The site on this bacterial pyridoxamine 5'-phosphate oxidase N-terminal domain-containing protein poses a problem of mixed chemistry. Aromatic and aliphatic side chains lie close to arginines, a lysine and exposed loop backbone, so a binder has to cover greasy surface while leaving polar groups with partners or water. The binder here is a 74-residue minibinder with two helices. All structures are computed models, and every effect on binding is a prediction drawn from them, not a measurement.

Target sequence: MTFPKSKPIPAECHDILKDRPTGHLATLHPNGRLTVNPVSPMFDGQHVRISTVKSRQKYKNLVADPRIAISIPHRNNPNRYVEIRGIAELTDDVDRSFVNSIARHYMNVDVYPFDKPGDERATITIHAEQVLSPDIPLAAAPPGAPDRGRDHGKKKPM

Starting binder sequence: SLDSDTDDPEELRATAEKIMKTAKVKAKKVMEQMIKDAKEEAKTNGKMTPADLAAKIAYAHEAFKLILKYVLFY

In silico complex, binder last:
């Protein structure tokens, strides 16, 4: 399966993706049911990736239908979020380097300490077809405050 | 994460309880090993200050909290 060129994730929302956020990952069961659960996404500057085990429902769903979406709110401001809709690429994490990189980033440990013997780790790479990120300011100057040359680069369209 | 193909809330809860019980035990062992390693480094590294050791111990305690915070997301 070839993957079309992913839509870039706007630089204005990279802080959301790098600050140990919670992502809510949506996948489609073969029976048509939607499944949504929290995950720890890893952003490398271009793609959002998730670690899973091949026995998990999200992996089975993505084998059957690779359509994927994720909503990633800012840790401290729920009006800021990134939504990514796209196609999942599934690759093996045989040496566990990816799950360990997530454990280092999220848990301060070099080796992910869980999984059962025989569990097979896989990496989900999201190839973005659409990216939505509303840019809502956290604060505004009081009414009547002097204009101090504030940058007027307003909300960007997705 | 707790992404199960079950519609049974009792099965989902049992799975979550099993994961959290295992996670508490393992997180404590990970933290204790990190503290042990930091104390051994302090014995062998003449450049390591008491403040450096305290920081490494605090990092180990933070790892304990972070493991429990995120374990159900994996």
């Amino acid at each position: 399966m070839t993957f079309p060129k992913s839509k870039p994730i706007p630089a204005e929302c990279h802080d959301i993706l790098k600050d140990r956020p919670t992502g809510h990952l949506a996948t489609l069961h073969p029976n048509g049911r939607l499944t949504v659960n929290p995950v720890s996404p890893m952003f490398d500057g271009q793609h959002v990736r998730i670690s899973t085990v091949k026995s998990r429902q999200k992996y089975k769903n993505l084998v059957a239908d690779p359509r994927i979406a994720i909503s990633i709110p800012h840790r401290n401001n729920p009006n800021r979020y990134v939504e990514i809709r796209g196609i999942a690429e599934l690759t093996d994490d045989v040496d566990r380097s990816f799950v360990n990189s997530i454990a280092r980033h999220y848990m301060n440990v070099d080796v992910y300490p869980f999984d059962k013997p025989g569990d097979e780790r896989a990496t989900i790479t999201i190839h973005a077809e659409q990216v939505l990120s509303p840019d809502i300011p956290l604060a505004a100057a009081p009414p009547g405050a002097p204009d101090r040359g504030r940058d007027h680069g307003k909300k960007k369209p997705m | 994460s707790l992404d199960s193909d079950t519609d049974d809330p009792e099965e989902l809860r049992a799975t979550a309880e099993k994961i959290m019980k295992t996670a508490k035990v393992k997180a404590k062992k990970v933290m204790e090993q990190m503290i042990k390693d930091a104390k051994e480094e302090a014995k062998t590294n003449g450049k390591m200050t008491p403040a450096d050791l305290a920081a490494k111990i605090a990092y180990a305690h933070e790892a304990f909290k972070l493991i429990l915070k995120y374990v159900l997301f994996y």

In the starting design, the binder's N-terminal loop meets a polar patch around target Q57 and K58, and helix 1 passes over target P113 and F114. Helix 2 runs along target Y106, M107 and N108, delivering the binder's last residue to target I102 and Y112. Each trial makes one mutation in the baseline, meaning the best design so far, and is compared with it.

Trial 1, T22->E in binder helix 1, leaves computed binding about the same. The threonine only grazes target F114, and the glutamate finds no lasting partner, which suggests that this position contributes little. The starting design remains the baseline.

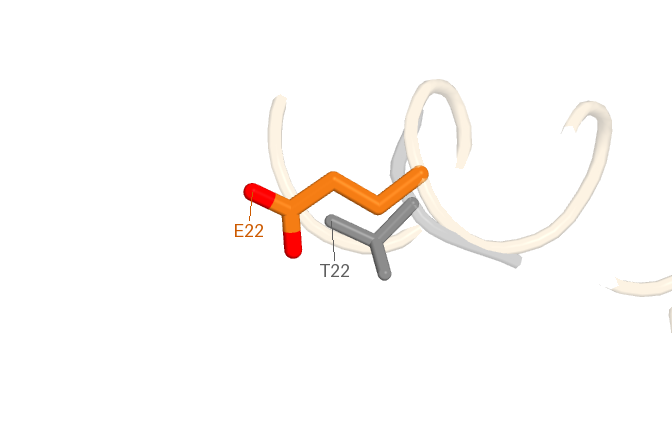
Binder T22->E, with the old side chain in gray and the new one in orange; target residues, blue in close-ups, are too distant to be drawn here. Only one of the repeated predictions is pictured each time, with dashes for its possible hydrogen bonds; the discussion ignores those that don't recur across predictions.

In trial 2, D7->E is predicted to be harmless but no help. The aspartate, in the binder's N-terminal loop, has no stable contact, while the longer glutamate just reaches target R33. Binder I67 also picks up target V109, but neither addition registers in the outcome.

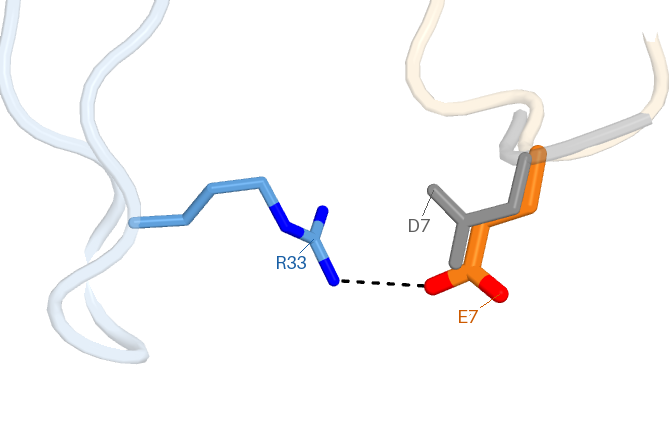
Binder D7->E with target R33.

Trial 3 makes S4->Q in the same loop, and predicted binding holds steady. Neither serine nor glutamine engages the target consistently, so the swap probably exchanges one solvent-facing polar group for another.

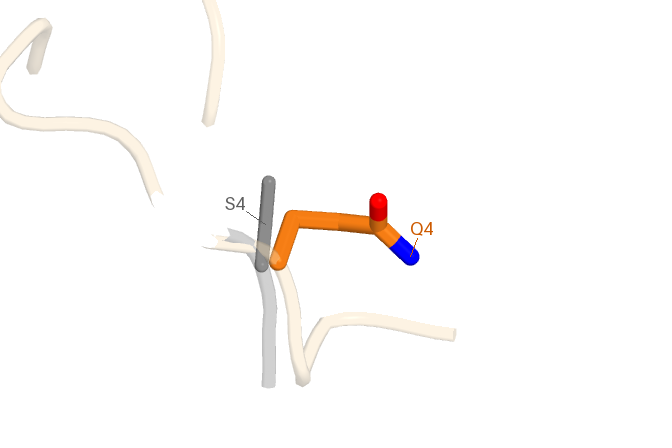
Binder S4->Q, with no target residue near enough to be drawn.

With E62->R in trial 4, computed binding hardly moves. Both side chains brush target N108 from helix 2, and reversing the charge seems to matter little at so light a contact. Elsewhere, the salt bridge between binder D5 and target R33 disappears without evident cost.

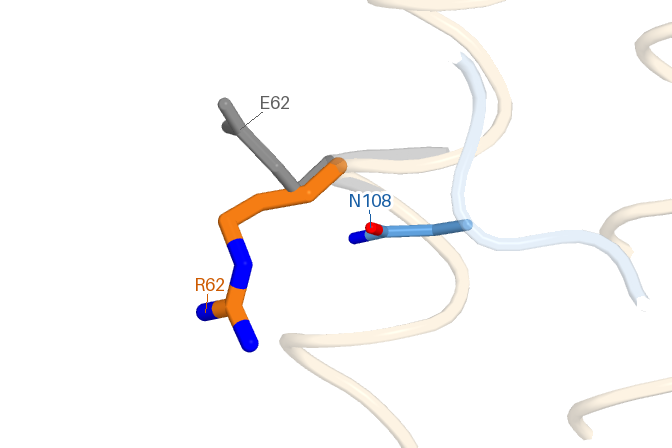
Binder E62->R beside target N108.

Trial 5, K26->S in helix 1, is predicted to be neutral. The lysine lies against target P113 and F114 and hydrogen bonds to the P113 backbone, whereas serine keeps only the F114 contact. Binder Y74 meanwhile gains contact with target S40 and loses its hydrogen bond to the target I102 backbone. The lysine's hydrogen bond may be worth little because water can take its place.

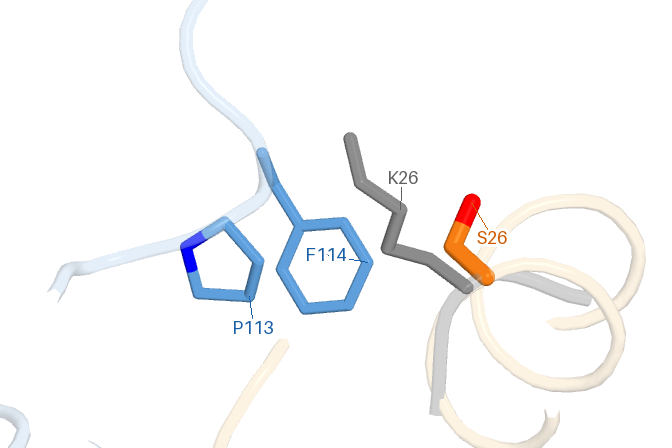
Binder K26->S with target P113 and F114.

In trial 6, A63->L is predicted to diminish binding. The alanine sits on helix 2, in light contact with target M107, N108 and V109. The leucine variant cannot be placed on the target with confidence, so its contacts are unknown. One plausible reading is that the helix passes too close to the target to accommodate a larger side chain. Alanine stays.

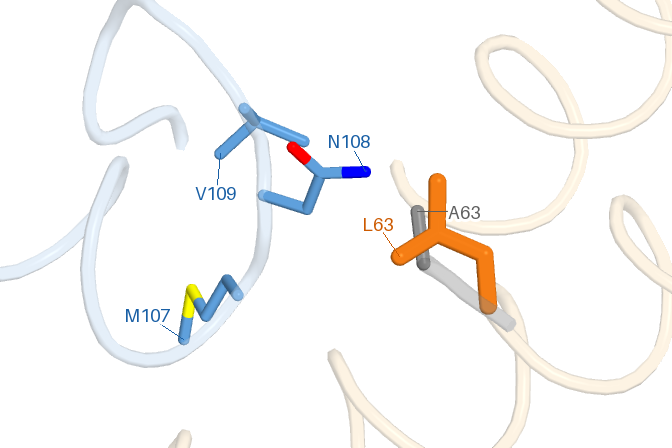
Binder A63->L with target M107, N108 and V109.

Trial 7 changes the binder's first residue, S1->N, with no appreciable effect on computed binding. The serine's hydrogen bond to target K58 gives way to a contact between the asparagine and target R56, and binder D3 loses touch with target N37. The tip of the loop appears able to settle in different ways of similar merit.

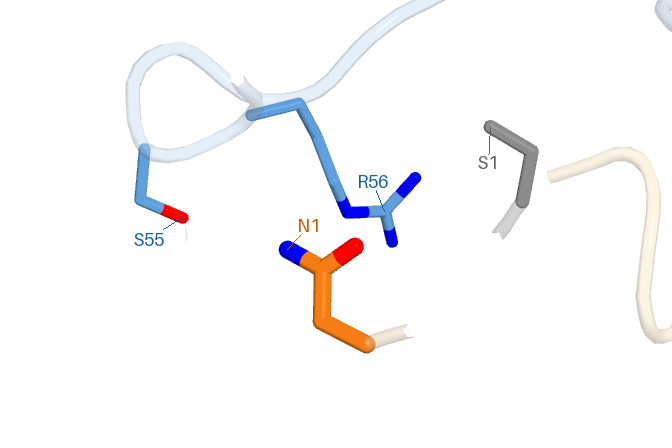
Binder S1->N near target S55 and R56, with the old binder superimposed on the new pose.

K26->N, in trial 8, is predicted to be harmless. Like serine, asparagine stays against target F114 and gives up both the packing and the hydrogen bond with target P113. The salt bridge from binder D5 to target R33 is also lost, again with no visible penalty.

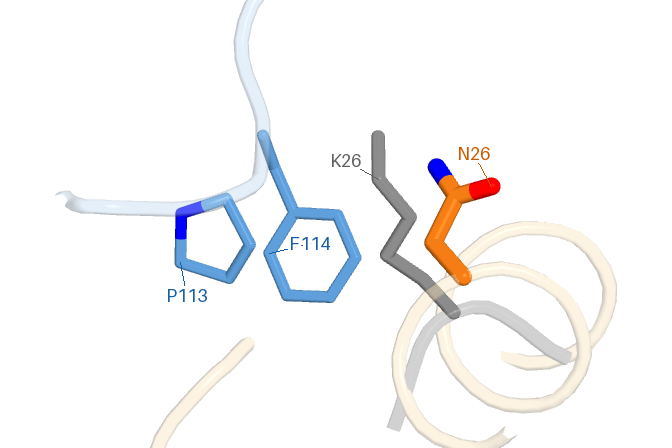
Binder K26->N with target P113 and F114.

Trial 9 reverses the charge there with K26->E, and computed binding stays level. Glutamate also retains target F114 and lets go of target P113. Since positive, neutral and negative residues fare alike, neither the charge nor the reach of the lysine seems important. None improves on it, so the baseline keeps K26.

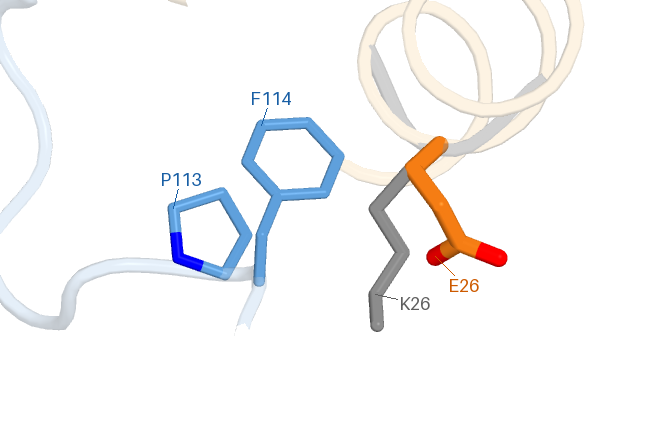
Binder K26->E with target P113 and F114.

In trial 10, I67->K, computed binding goes down. The isoleucine projects from helix 2 onto target M107 and F114, both hydrophobic. No reliable bound arrangement emerges for the lysine variant, so any explanation is tentative. A charged amine here would probably have to shed water without finding a compensating partner. The mutation is dropped.

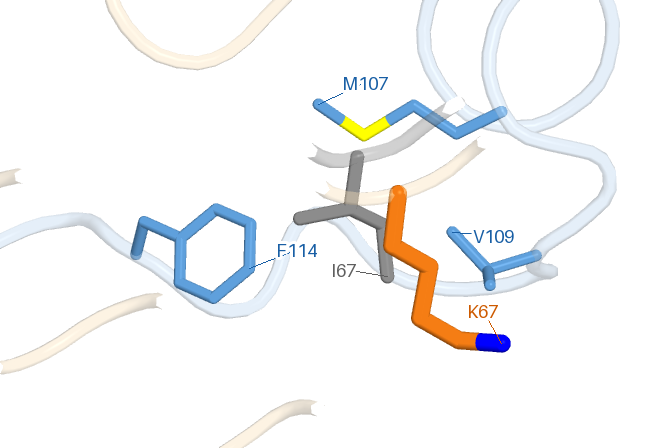
Binder I67->K with target M107, V109 and F114.

Trial 11, D3->N in the N-terminal loop, makes little difference to predicted binding. Asparagine preserves the aspartate's fit against target N37, Q57 and K58, along with the hydrogen bonds to the Q57 and K58 backbone. The salt bridge to target K58 goes, as does that between binder D5 and target R33. Such exposed ion pairs often add little, since their charges are already well solvated when apart.

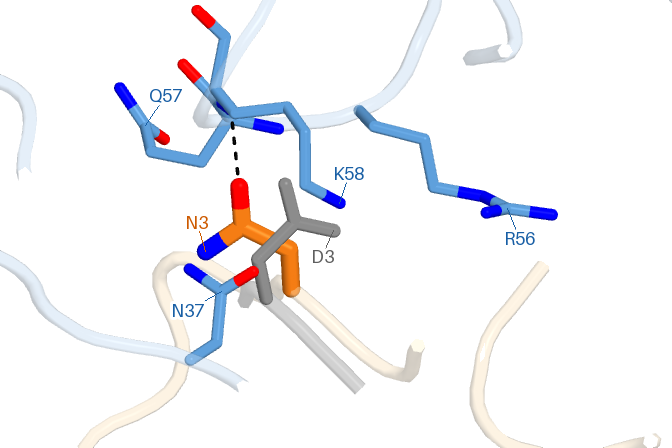
Binder D3->N among target N37, R56, Q57 and K58.

For Y59->F in trial 12, the prediction is essentially unchanged binding. Either ring rests against target N108 from helix 2, so the tyrosine hydroxyl appears dispensable.

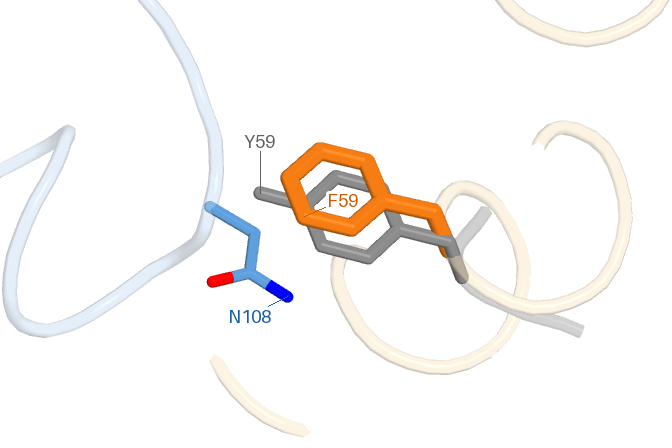
Binder Y59->F beside target N108.

Trial 13 places F73->T at the end of helix 2 and is predicted to be neither helpful nor harmful. Phenylalanine covers target T22, P38 and V39. Threonine no longer reaches target T22, but keeps P38 and V39 and adds a hydrogen bond to target S40. The new bond may offset the lost surface, or the outer part of the ring may contribute little. The baseline is still the starting design.

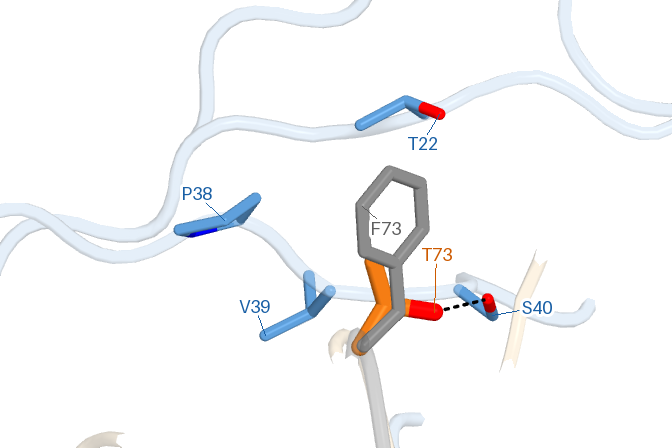
Binder F73->T with target T22, P38, V39 and S40.

In trial 14, Y74->V at the binder's C-terminus is predicted to boost binding greatly. Tyrosine contacts target V99, I102, M107 and Y112 and hydrogen bonds to the I102 backbone, while its own backbone bonds to target R56 and R121. Valine keeps those arginine bonds, but its side chain meets only I102 and Y112. Next door, binder F73 gains a backbone-to-backbone hydrogen bond with target S40.

A reasonable inference is that the long aromatic side chain fits awkwardly, and that a compact aliphatic one lets the end of the chain settle against the target backbone. A residue that touches more of the target is not necessarily a better fit. The V74 design becomes the baseline.

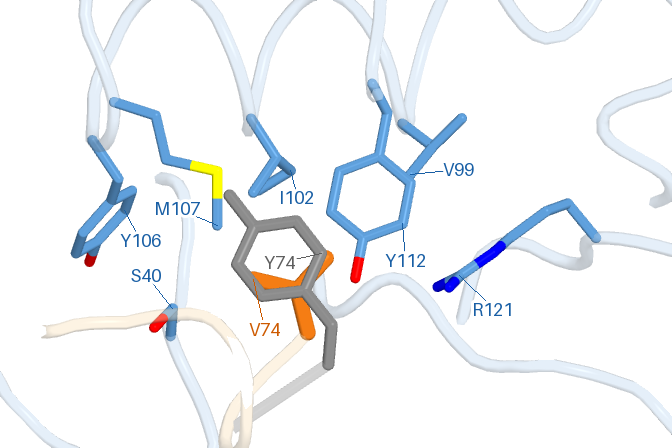
Binder Y74->V with target S40, V99, I102, Y106, M107, Y112 and R121.

Trial 15 adds I67->M, and computed binding goes up. Methionine keeps the isoleucine's contacts with target M107 and F114 and extends to target V109, while binder A27 in helix 1 comes against F114. Unbranched and flexible, methionine can probably follow this uneven hydrophobic surface more closely than isoleucine, without the charge that lysine brings. The baseline now carries I67->M/Y74->V.

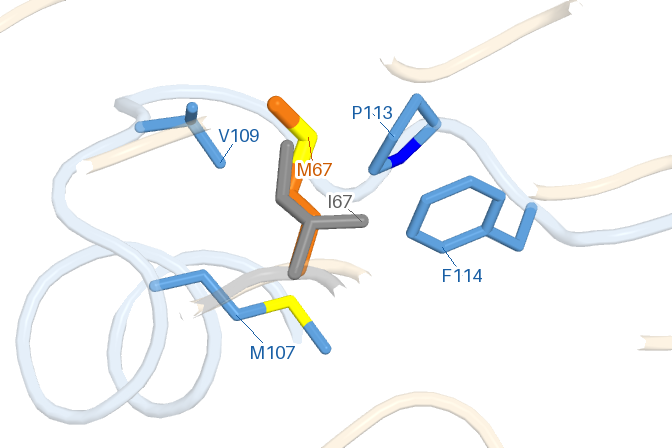
Binder I67->M with target M107, V109, P113 and F114.

M67->F, in trial 16, is predicted to be very harmful. Phenylalanine touches target M107, V109 and F114 just as methionine does, so its partners alone do not explain the drop. One clue is that binder A63, a helical turn away, loses its contact with target N108. The rigid ring may prop the helix away from the surface, which would mean that shape matters here as well as hydrophobicity. Methionine is retained.

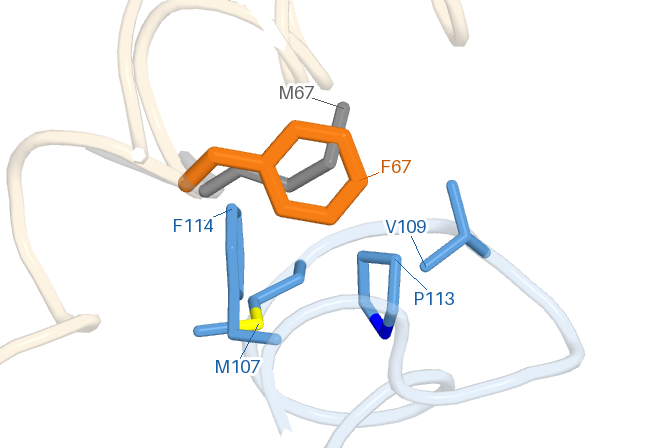
Binder M67->F with target M107, V109, P113 and F114.

Trial 17, F73->Y, leaves predicted binding where it is. Both rings lie on target P38 and V39, and the backbone hydrogen bond with target S40 persists. Together with the earlier threonine result, this suggests a position tolerant of some change in size and polarity. F73 stays in the baseline.

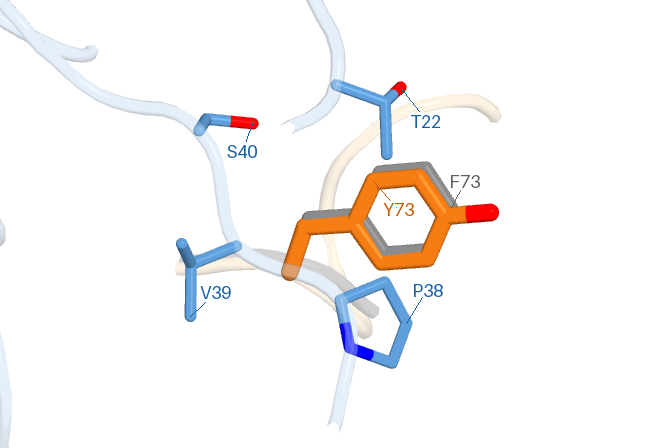
Binder F73->Y with target T22, P38, V39 and S40.

With A63->W in trial 18, computed binding goes down sharply. In the current baseline the alanine sits against target N108, whereas tryptophan meets target V109 instead. Binder Y59 loses target N108, and binder V30 loses target P113. Binder K26 gains a hydrogen bond to the P113 backbone and binder K69 is no longer near the like charge of target R75, but these changes evidently do not compensate. As with leucine, the likely trouble is bulk at a point of close approach, which disturbs how the helices sit. The baseline keeps alanine.

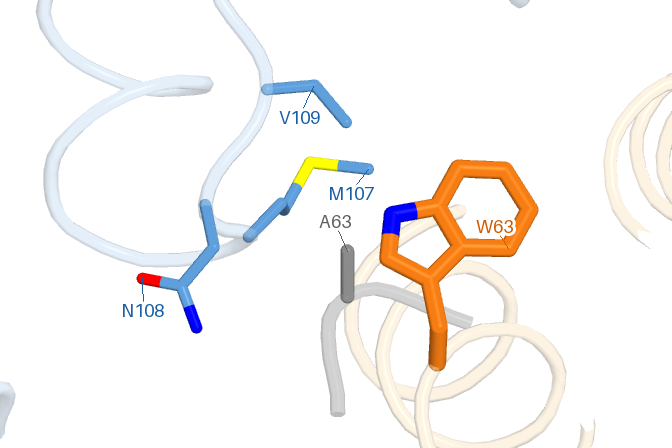
Binder A63->W with target M107, N108 and V109.

In trial 19, V74->I is predicted to be harmless, without any clear gain. Isoleucine preserves the backbone hydrogen bonds to target R56 and R121 and the contacts with target I102 and Y112, and also reaches target S40 and M107. There seems to be room for an extra carbon but no reward for it, so valine remains.

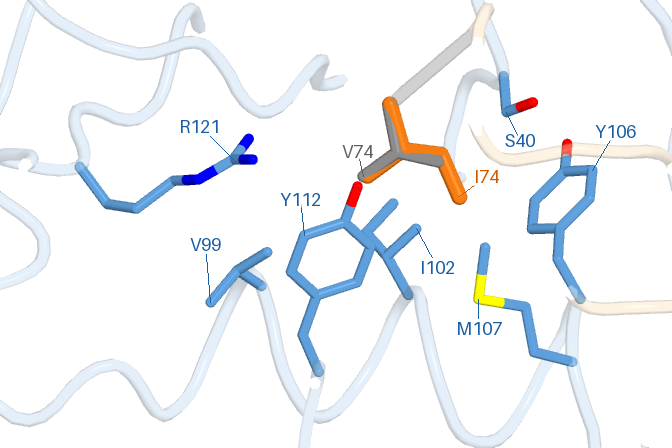
Binder V74->I with target S40, V99, I102, Y106, M107, Y112 and R121.

The best design overall is the starting binder with I67->M/Y74->V. Its predicted binding is far better than that of the start, and its interface is modeled with confidence.

Final binder sequence: SLDSDTDDPEELRATAEKIMKTAKVKAKKVMEQMIKDAKEEAKTNGKMTPADLAAKIAYAHEAFKLMLKYVLFV

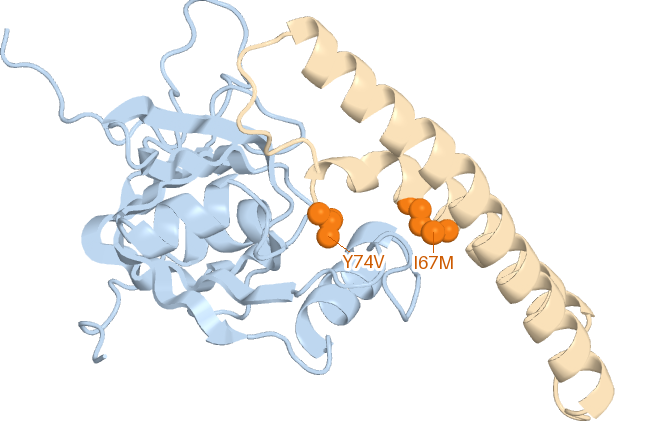
The whole final complex, with the target in pale blue, the binder in pale orange and the side chains that differ from the start, M67 and V74, as orange spheres.

For this target, the predictions favor a close fit along binder helix 2 and the C-terminus, with positions 63, 67 and 74 mattering most among those varied. Position 74 does best with a compact, branched aliphatic residue, valine or isoleucine, against target I102 and Y112. The binder's terminal backbone then hydrogen bonds to target S40, R56 and R121. Position 67 favors a flexible, uncharged hydrophobic side chain across target M107, V109 and F114, with methionine ahead of isoleucine. Position 63, facing target N108, favors staying as small as alanine.

Around these, binder L66 and Y70 cover target Y106 and M107, and binder A23, A27 and V71 gather around target F114. They look like part of the interface core, although no trial tests them. Binder positions 1, 3, 4, 7, 22, 26, 59, 62 and 73 accept the substitutions tried with little predicted effect, so adjusting peripheral charges and hydrogen bonds appears to offer little. The things to avoid, according to the predictions, are bulk at 63, a lysine or a rigid phenyl ring at 67, and a side chain as large as tyrosine at 74.